Student: The target is a NAC domain-containing protein from Nepetoideae.

Target sequence: MESQQELNLPFGYKFNPTSVELLEDYLIPKLKGEKLPSPYVMDLHVYDYEPPQLPFNVFKHARENESYFFTEDLRKNTVEESQIRTTPNGYWKVYKDDVPIHRGNEVIGFKTNLLFHDLHGNQTKFKMIEYRCRFPAITNTAKSYIVCRVKLMRG

Starting binder: MKELRIFGLQLDVDRANAKEQLKIVDEFFDRQLEKFKEQGNDKRVAAVEEHRRDAEEIFKEIMQ

Structure prediction before any mutation:
Amino acid sequence: MESQQELNLPFGYKFNPTSVELLEDYLIPKLKGEKLPSPYVMDLHVYDYEPPQLPFNVFKHARENESYFFTEDLRKNTVEESQIRTTPNGYWKVYKDDVPIHRGNEVIGFKTNLLFHDLHGNQTKFKMIEYRCRFPAITNTAKSYIVCRVKLMRG
Amino acid sequence: MKELRIFGLQLDVDRANAKEQLKIVDEFFDRQLEKFKEQGNDKRVAAVEEHRRDAEEIFKEIMQ
């Protein structure tokens, strides 16, 4: 277990990043090996777990039933993009793909929206957004990461 | 109520808690500047300074 300390901030702060903040303050620095401004994006390969097993409500400044993860992107060399990401006991299904993320007039990344289904194909209330950089690695290393935002929807 | 943002964190600033919120937020800015100055990350230092100026304006308005 990593010994990363939660920030000492007023009780009213919540981690609720914009898409641009996620890319510029978290994903791009992660790819460069730079220190991050907060610990609220956790290192975890989300596809190894069913969504109920993911760590939610770990940080007091996290929003309820919402978590952010750095996940290694193993699909960067795939000729055809999959609409499915399997887990041991279910799957995430894409319902909105490759939405551009703009900083001013520049596209700096993309997001993909997914909905989790159980083994029987039933929709659940777990949603994910995958966030990717447009220009992932200057160094061309084997390390390629995305950020995955996972949330349990109510109602 | 006013909204303050920094590095993906969002704070709703209110008049009742503004003095205490300002003190803690100001200490947070000091720690972030120290971190990024030691790293030699001028872009991050400039970003923190810009966020600090924005926060000062918000707190000034609320505490008028």

Tutor: All structures and outcomes here come from prediction rather than measurement, so real binding may differ.

Student: What does Phe7Leu/Leu11Thr do to the binder?

Tutor: Phe7, in a loop, rests against target Asp25 and Pro37, and its backbone hydrogen-bonds to target Tyr26. Leu11, on the second strand, covers target Pro10, Gly12 and Tyr13. Computed binding goes down, and the binder cannot be placed reliably. Both mutations remove nonpolar surface, so either could be responsible.

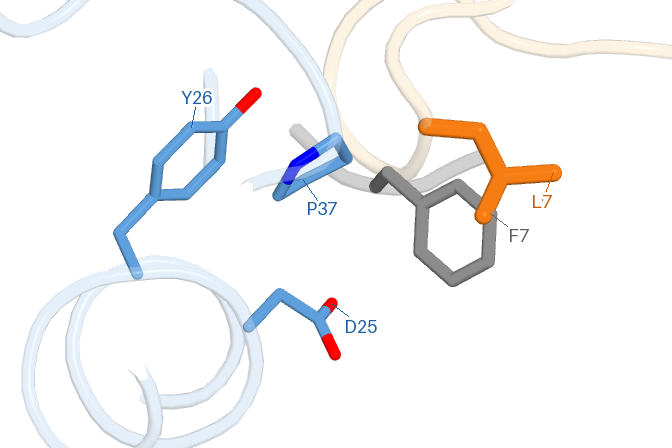
Phe7Leu beside target Asp25, Tyr26 and Pro37, with the old side chain gray, the new one orange and target residues blue. Each close-up shows one of several predicted models, with close polar atoms joined by dashes; the text counts only contacts that most of the models share.

Student: And Ile6Glu?

Tutor: Ile6, on the first strand, only grazes target Tyr13. The variant scores far below the template, our best design so far, and its position is uncertain. So light a contact hardly explains that; perhaps the charge disturbs the binder's own fold.

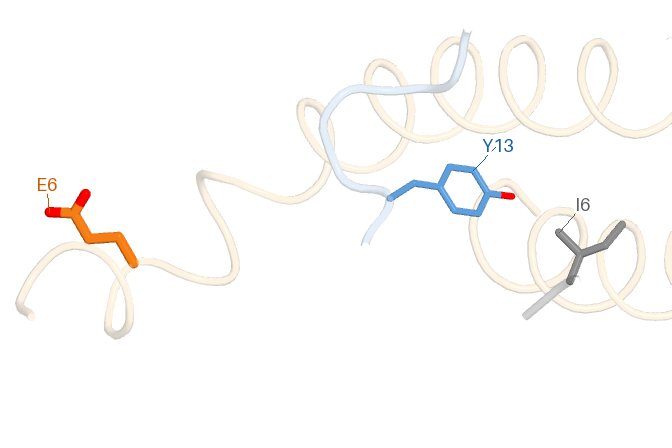
Ile6Glu near target Tyr13, with the variant laid onto the earlier pose.

Student: What about Phe7Met/Gln21Arg?

Tutor: Phe7 lies against target Asp25 and Pro37, while Gln21, on the first helix, brushes target Pro10. The predicted loss is large, with no dependable placement. Losing the ring may matter, but so may the added charge.

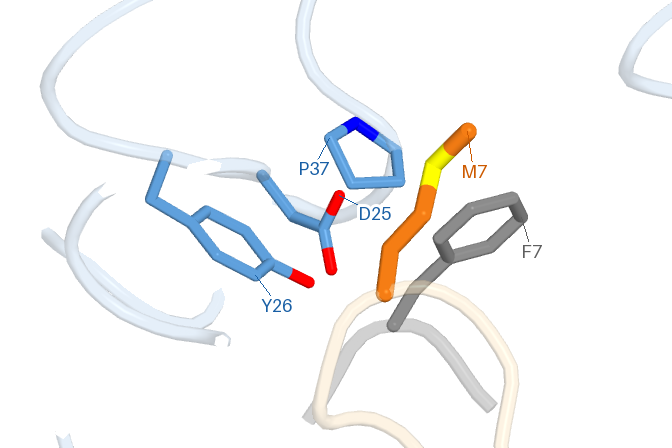
Phe7Met with target Asp25, Tyr26 and Pro37.

Student: How does Gly8Ala fare?

Tutor: This loop glycine makes a backbone-to-backbone hydrogen bond with target Asn16. Computed binding drops sharply, and no clear arrangement emerges. The turn may need backbone angles that favor glycine, or lack room for even a methyl group.

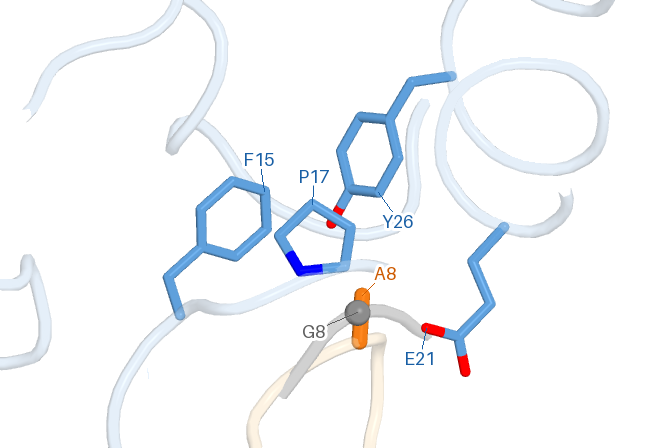
Gly8Ala among target Phe15, Pro17, Glu21 and Tyr26.

Student: What happens with Asp12Trp/Phe36Tyr?

Tutor: Asp12, on the second strand, has no consistent partner on the target; Phe36, on the first helix, leans on target Pro37. The pair comes out ahead in the prediction and becomes the template. Trp12 finds no regular partner either, and Tyr36 just skims target Leu36. Elsewhere, binder Leu4, Arg5 and Phe7 settle against target Tyr13, Glu21 and Leu7 respectively, while some other contacts fade. The binder may sit better overall, but neither mutation can be credited alone.

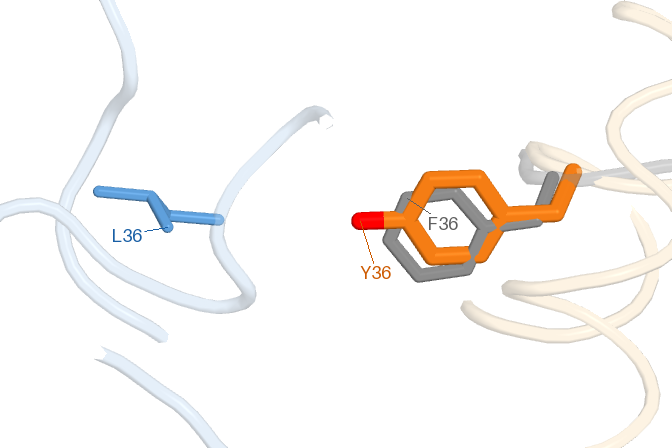
Phe36Tyr near target Leu36, with the old binder laid onto the new pose.

Student: What of Gln32Asn?

Tutor: Gln32, on the first helix, now lightly touches target Leu7. The variant is predicted to bind more weakly. Asn32 meets target Pro37, and binder Lys35 gains contacts, but those just acquired by Leu4, Arg5 and Phe7 disappear. The shorter side chain may shift how the binder sits.

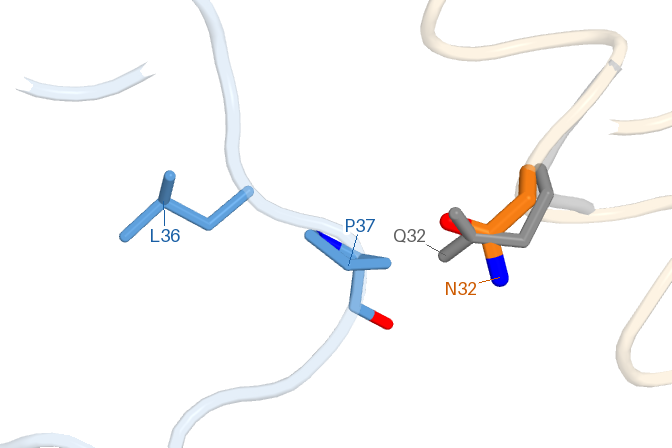
Gln32Asn with target Leu36 and Pro37, the old binder laid onto the new pose.

Student: And Arg31Asp?

Tutor: Arg31 reaches from the first helix to hydrogen-bond with the backbone of target Asn8. This mutation scores below the template. Asp31 makes no lasting target contact, probably because it is short and cannot donate a hydrogen bond to a carbonyl.

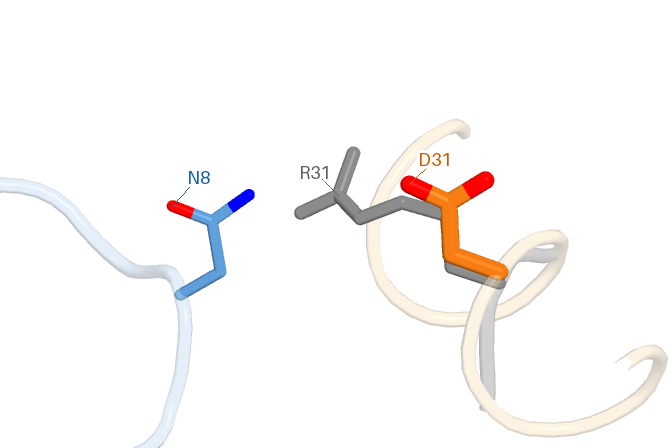
Arg31Asp beside target Asn8.

Student: What does Phe28Tyr do?

Tutor: Phe28, on the same helix, nestles against target Leu7 and Leu9. Computed binding goes down steeply. Tyr28 keeps those partners, although binder Gln21 loses touch with target Tyr13. The contacts say little about why; burying a hydroxyl in this oily patch may be costly.

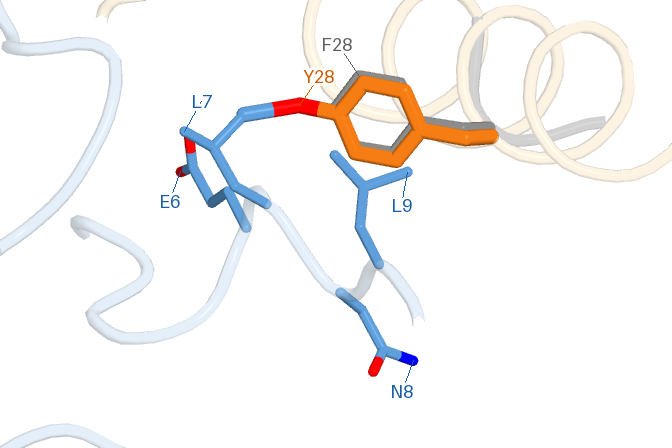
Phe28Tyr with target Glu6, Leu7, Asn8 and Leu9.

Student: How about Gln32Phe?

Tutor: Gln32 has only its glancing contact with target Leu7. The result is a predicted loss. Phe32 presses more fully on that leucine, but binder Phe7 leaves it, and Leu4 and Arg5 lose contacts too. As with asparagine, a local gain seems to unsettle the fit elsewhere.

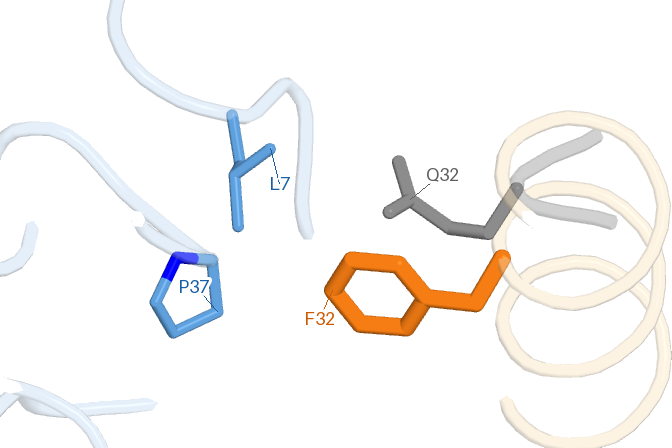
Gln32Phe near target Leu7 and Pro37.

Student: And Phe7Leu/Val25Ile?

Tutor: Phe7 now sits against target Leu7 and Pro37, and Val25, on the first helix, grazes target Tyr13. The variant comes out far behind in the prediction. Leu7 keeps the phenylalanine's partners and backbone bond. Ile25 leans on target Tyr13, which binder Gln21 leaves, and binder Lys43 nears the like charge of target Lys32. Every trial replacing Phe7 has lost, suggesting its ring matters, but each included another mutation.

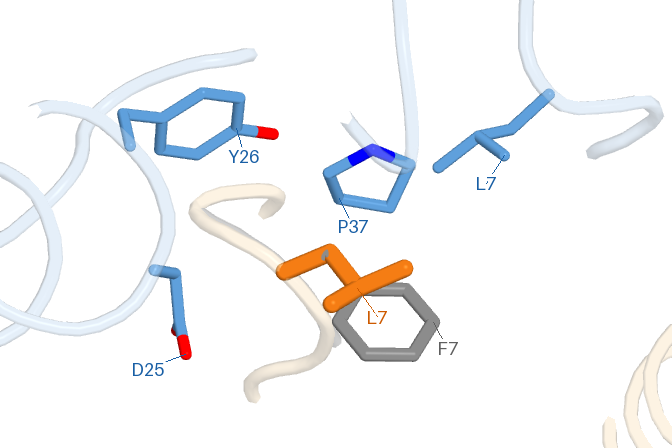
Phe7Leu with target Leu7, Asp25, Tyr26 and Pro37.

Student: What about Lys35Met?

Tutor: In the template, this first-helix lysine has no stable target contact. Computed binding goes down. Met35 only brushes target Leu36, while binder Leu4, Arg5 and Phe7 each give up a contact. The effect looks indirect, and its cause is unclear.

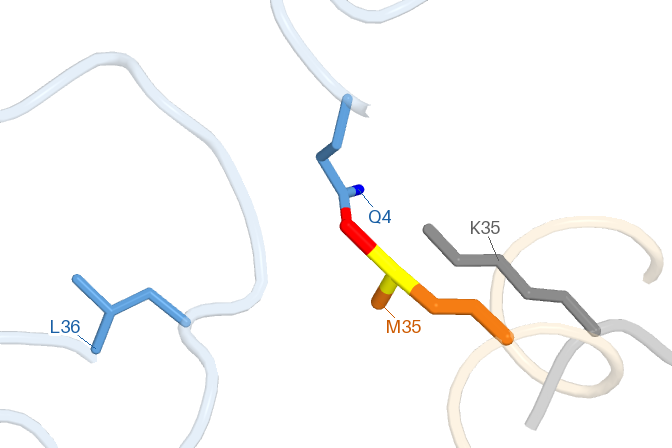
Lys35Met near target Gln4 and Leu36.

Student: How does Gln32Ile compare?

Tutor: Gln32 still skims target Leu7. With isoleucine, the design is predicted to bind more weakly. Ile32 grazes target Pro37, while binder Arg31 loses its hydrogen bond and binder Lys43 its salt bridge to target Glu34. All the replacements here pull binder Phe7 off target Leu7, so glutamine may best preserve that arrangement.

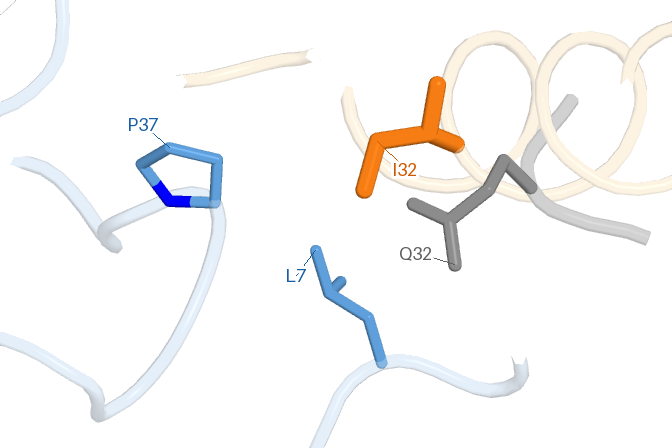
Gln32Ile with target Leu7 and Pro37.

Student: What happens with Leu9Trp?

Tutor: Binder Leu9, on the second strand, is tucked among target Leu7, Tyr13, Phe15, Tyr40 and His61. There is a large predicted loss. Trp9 trades target Leu7 and Tyr13 for Leu9 and Lys14, and neighboring binder residues lose contacts. The pocket is probably too tight for tryptophan.

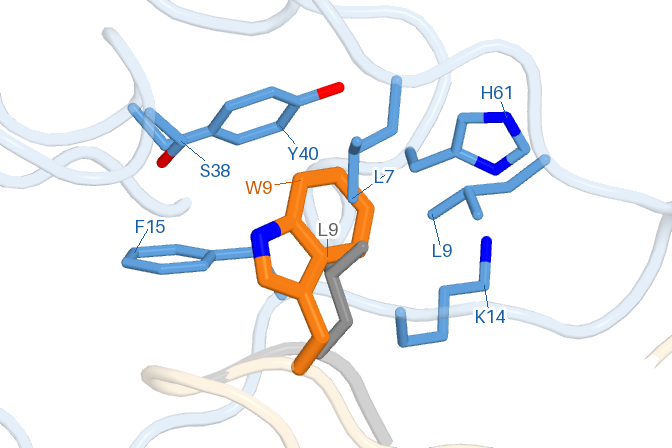
Leu9Trp among target Leu7, Leu9, Lys14, Phe15, Ser38, Tyr40 and His61.

Student: And Gly8Phe?

Tutor: Gly8 supplies the backbone bond to target Asn16. The variant scores far below the template and cannot be positioned with confidence. Together with alanine, this suggests the turn has little tolerance for a side chain.

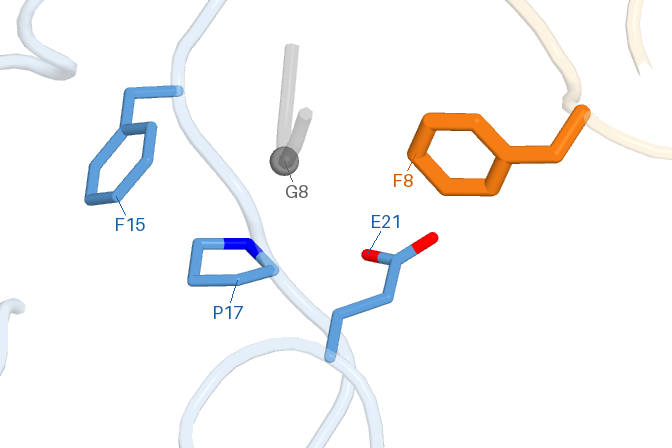
Gly8Phe near target Phe15, Pro17 and Glu21, with the variant laid onto the earlier pose.

Student: What does Gln39Glu do?

Tutor: Gln39, late in the first helix, hydrogen-bonds to target Lys35. Computed binding goes up, and this becomes the template. Glu39 forms a salt bridge with that lysine, probably adding charge attraction while keeping nearly the same shape.

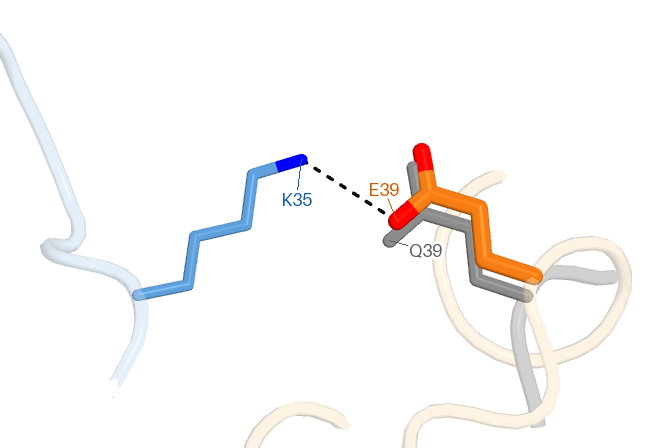
Gln39Glu beside target Lys35.

Student: And Arg44Leu?

Tutor: Arg44, on the second helix, rests on target Pro37. The mutation brings a predicted gain and is kept. Leu44 covers both target Pro37 and Lys35, and binder Phe7 regains target Asp25, though a few contacts elsewhere lapse. Leucine likely suits the proline ring and the lysine's hydrocarbon stem, and it removes a positive charge near that lysine.

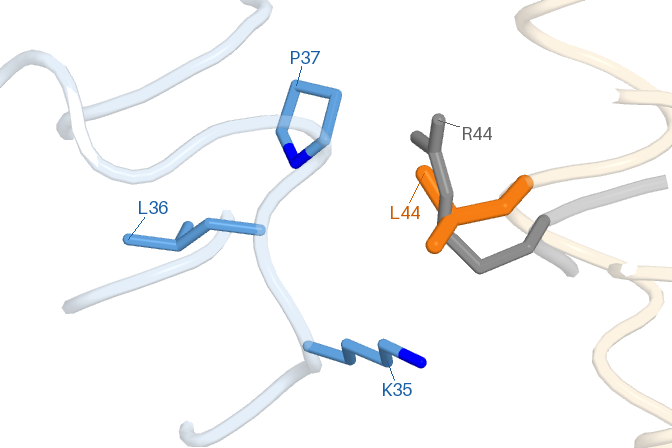
Arg44Leu with target Lys35, Leu36 and Pro37.

Student: Which design is best overall?

Tutor: The one carrying Asp12Trp/Phe36Tyr/Gln39Glu/Arg44Leu. It is predicted to bind far more tightly than the start, with a confidently modelled interface.

Final binder: MKELRIFGLQLWVDRANAKEQLKIVDEFFDRQLEKYKEEGNDKLVAAVEEHRRDAEEIFKEIMQ

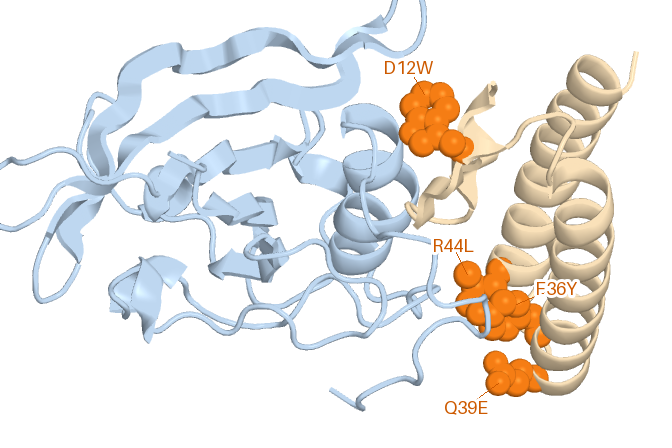
The final complex, with the target pale blue, the binder pale orange and side chains that differ from the start as orange spheres.

Student: So what does this target want from a binder?

Tutor: The predictions favor a closely fitted nonpolar center: binder Leu9 in the pocket around target Phe15 and Tyr40, Phe28 against target Leu7 and Leu9, and probably an aromatic ring at position 7 by target Pro37. Gly8 and Gln10 pair their backbones with target Asn16 and Lys14.

Around that center, they favor Arg31 reaching the backbone of target Asn8, an acid at position 39 facing target Lys35, and leucine at 44 over target Pro37. Binder Arg5, Lys43 and Glu50 form modelled salt bridges with target Glu21, Glu34 and Arg103, though no trial mutates them. Binder Trp12 and Tyr36 are supported only as a pair.

They disfavor side chains at position 8, tryptophan's bulk at 9, a hydroxyl at 28 and an acid at 6 or 31. Binder Gln32 and Lys35 are also best left in place, however little they seem to touch.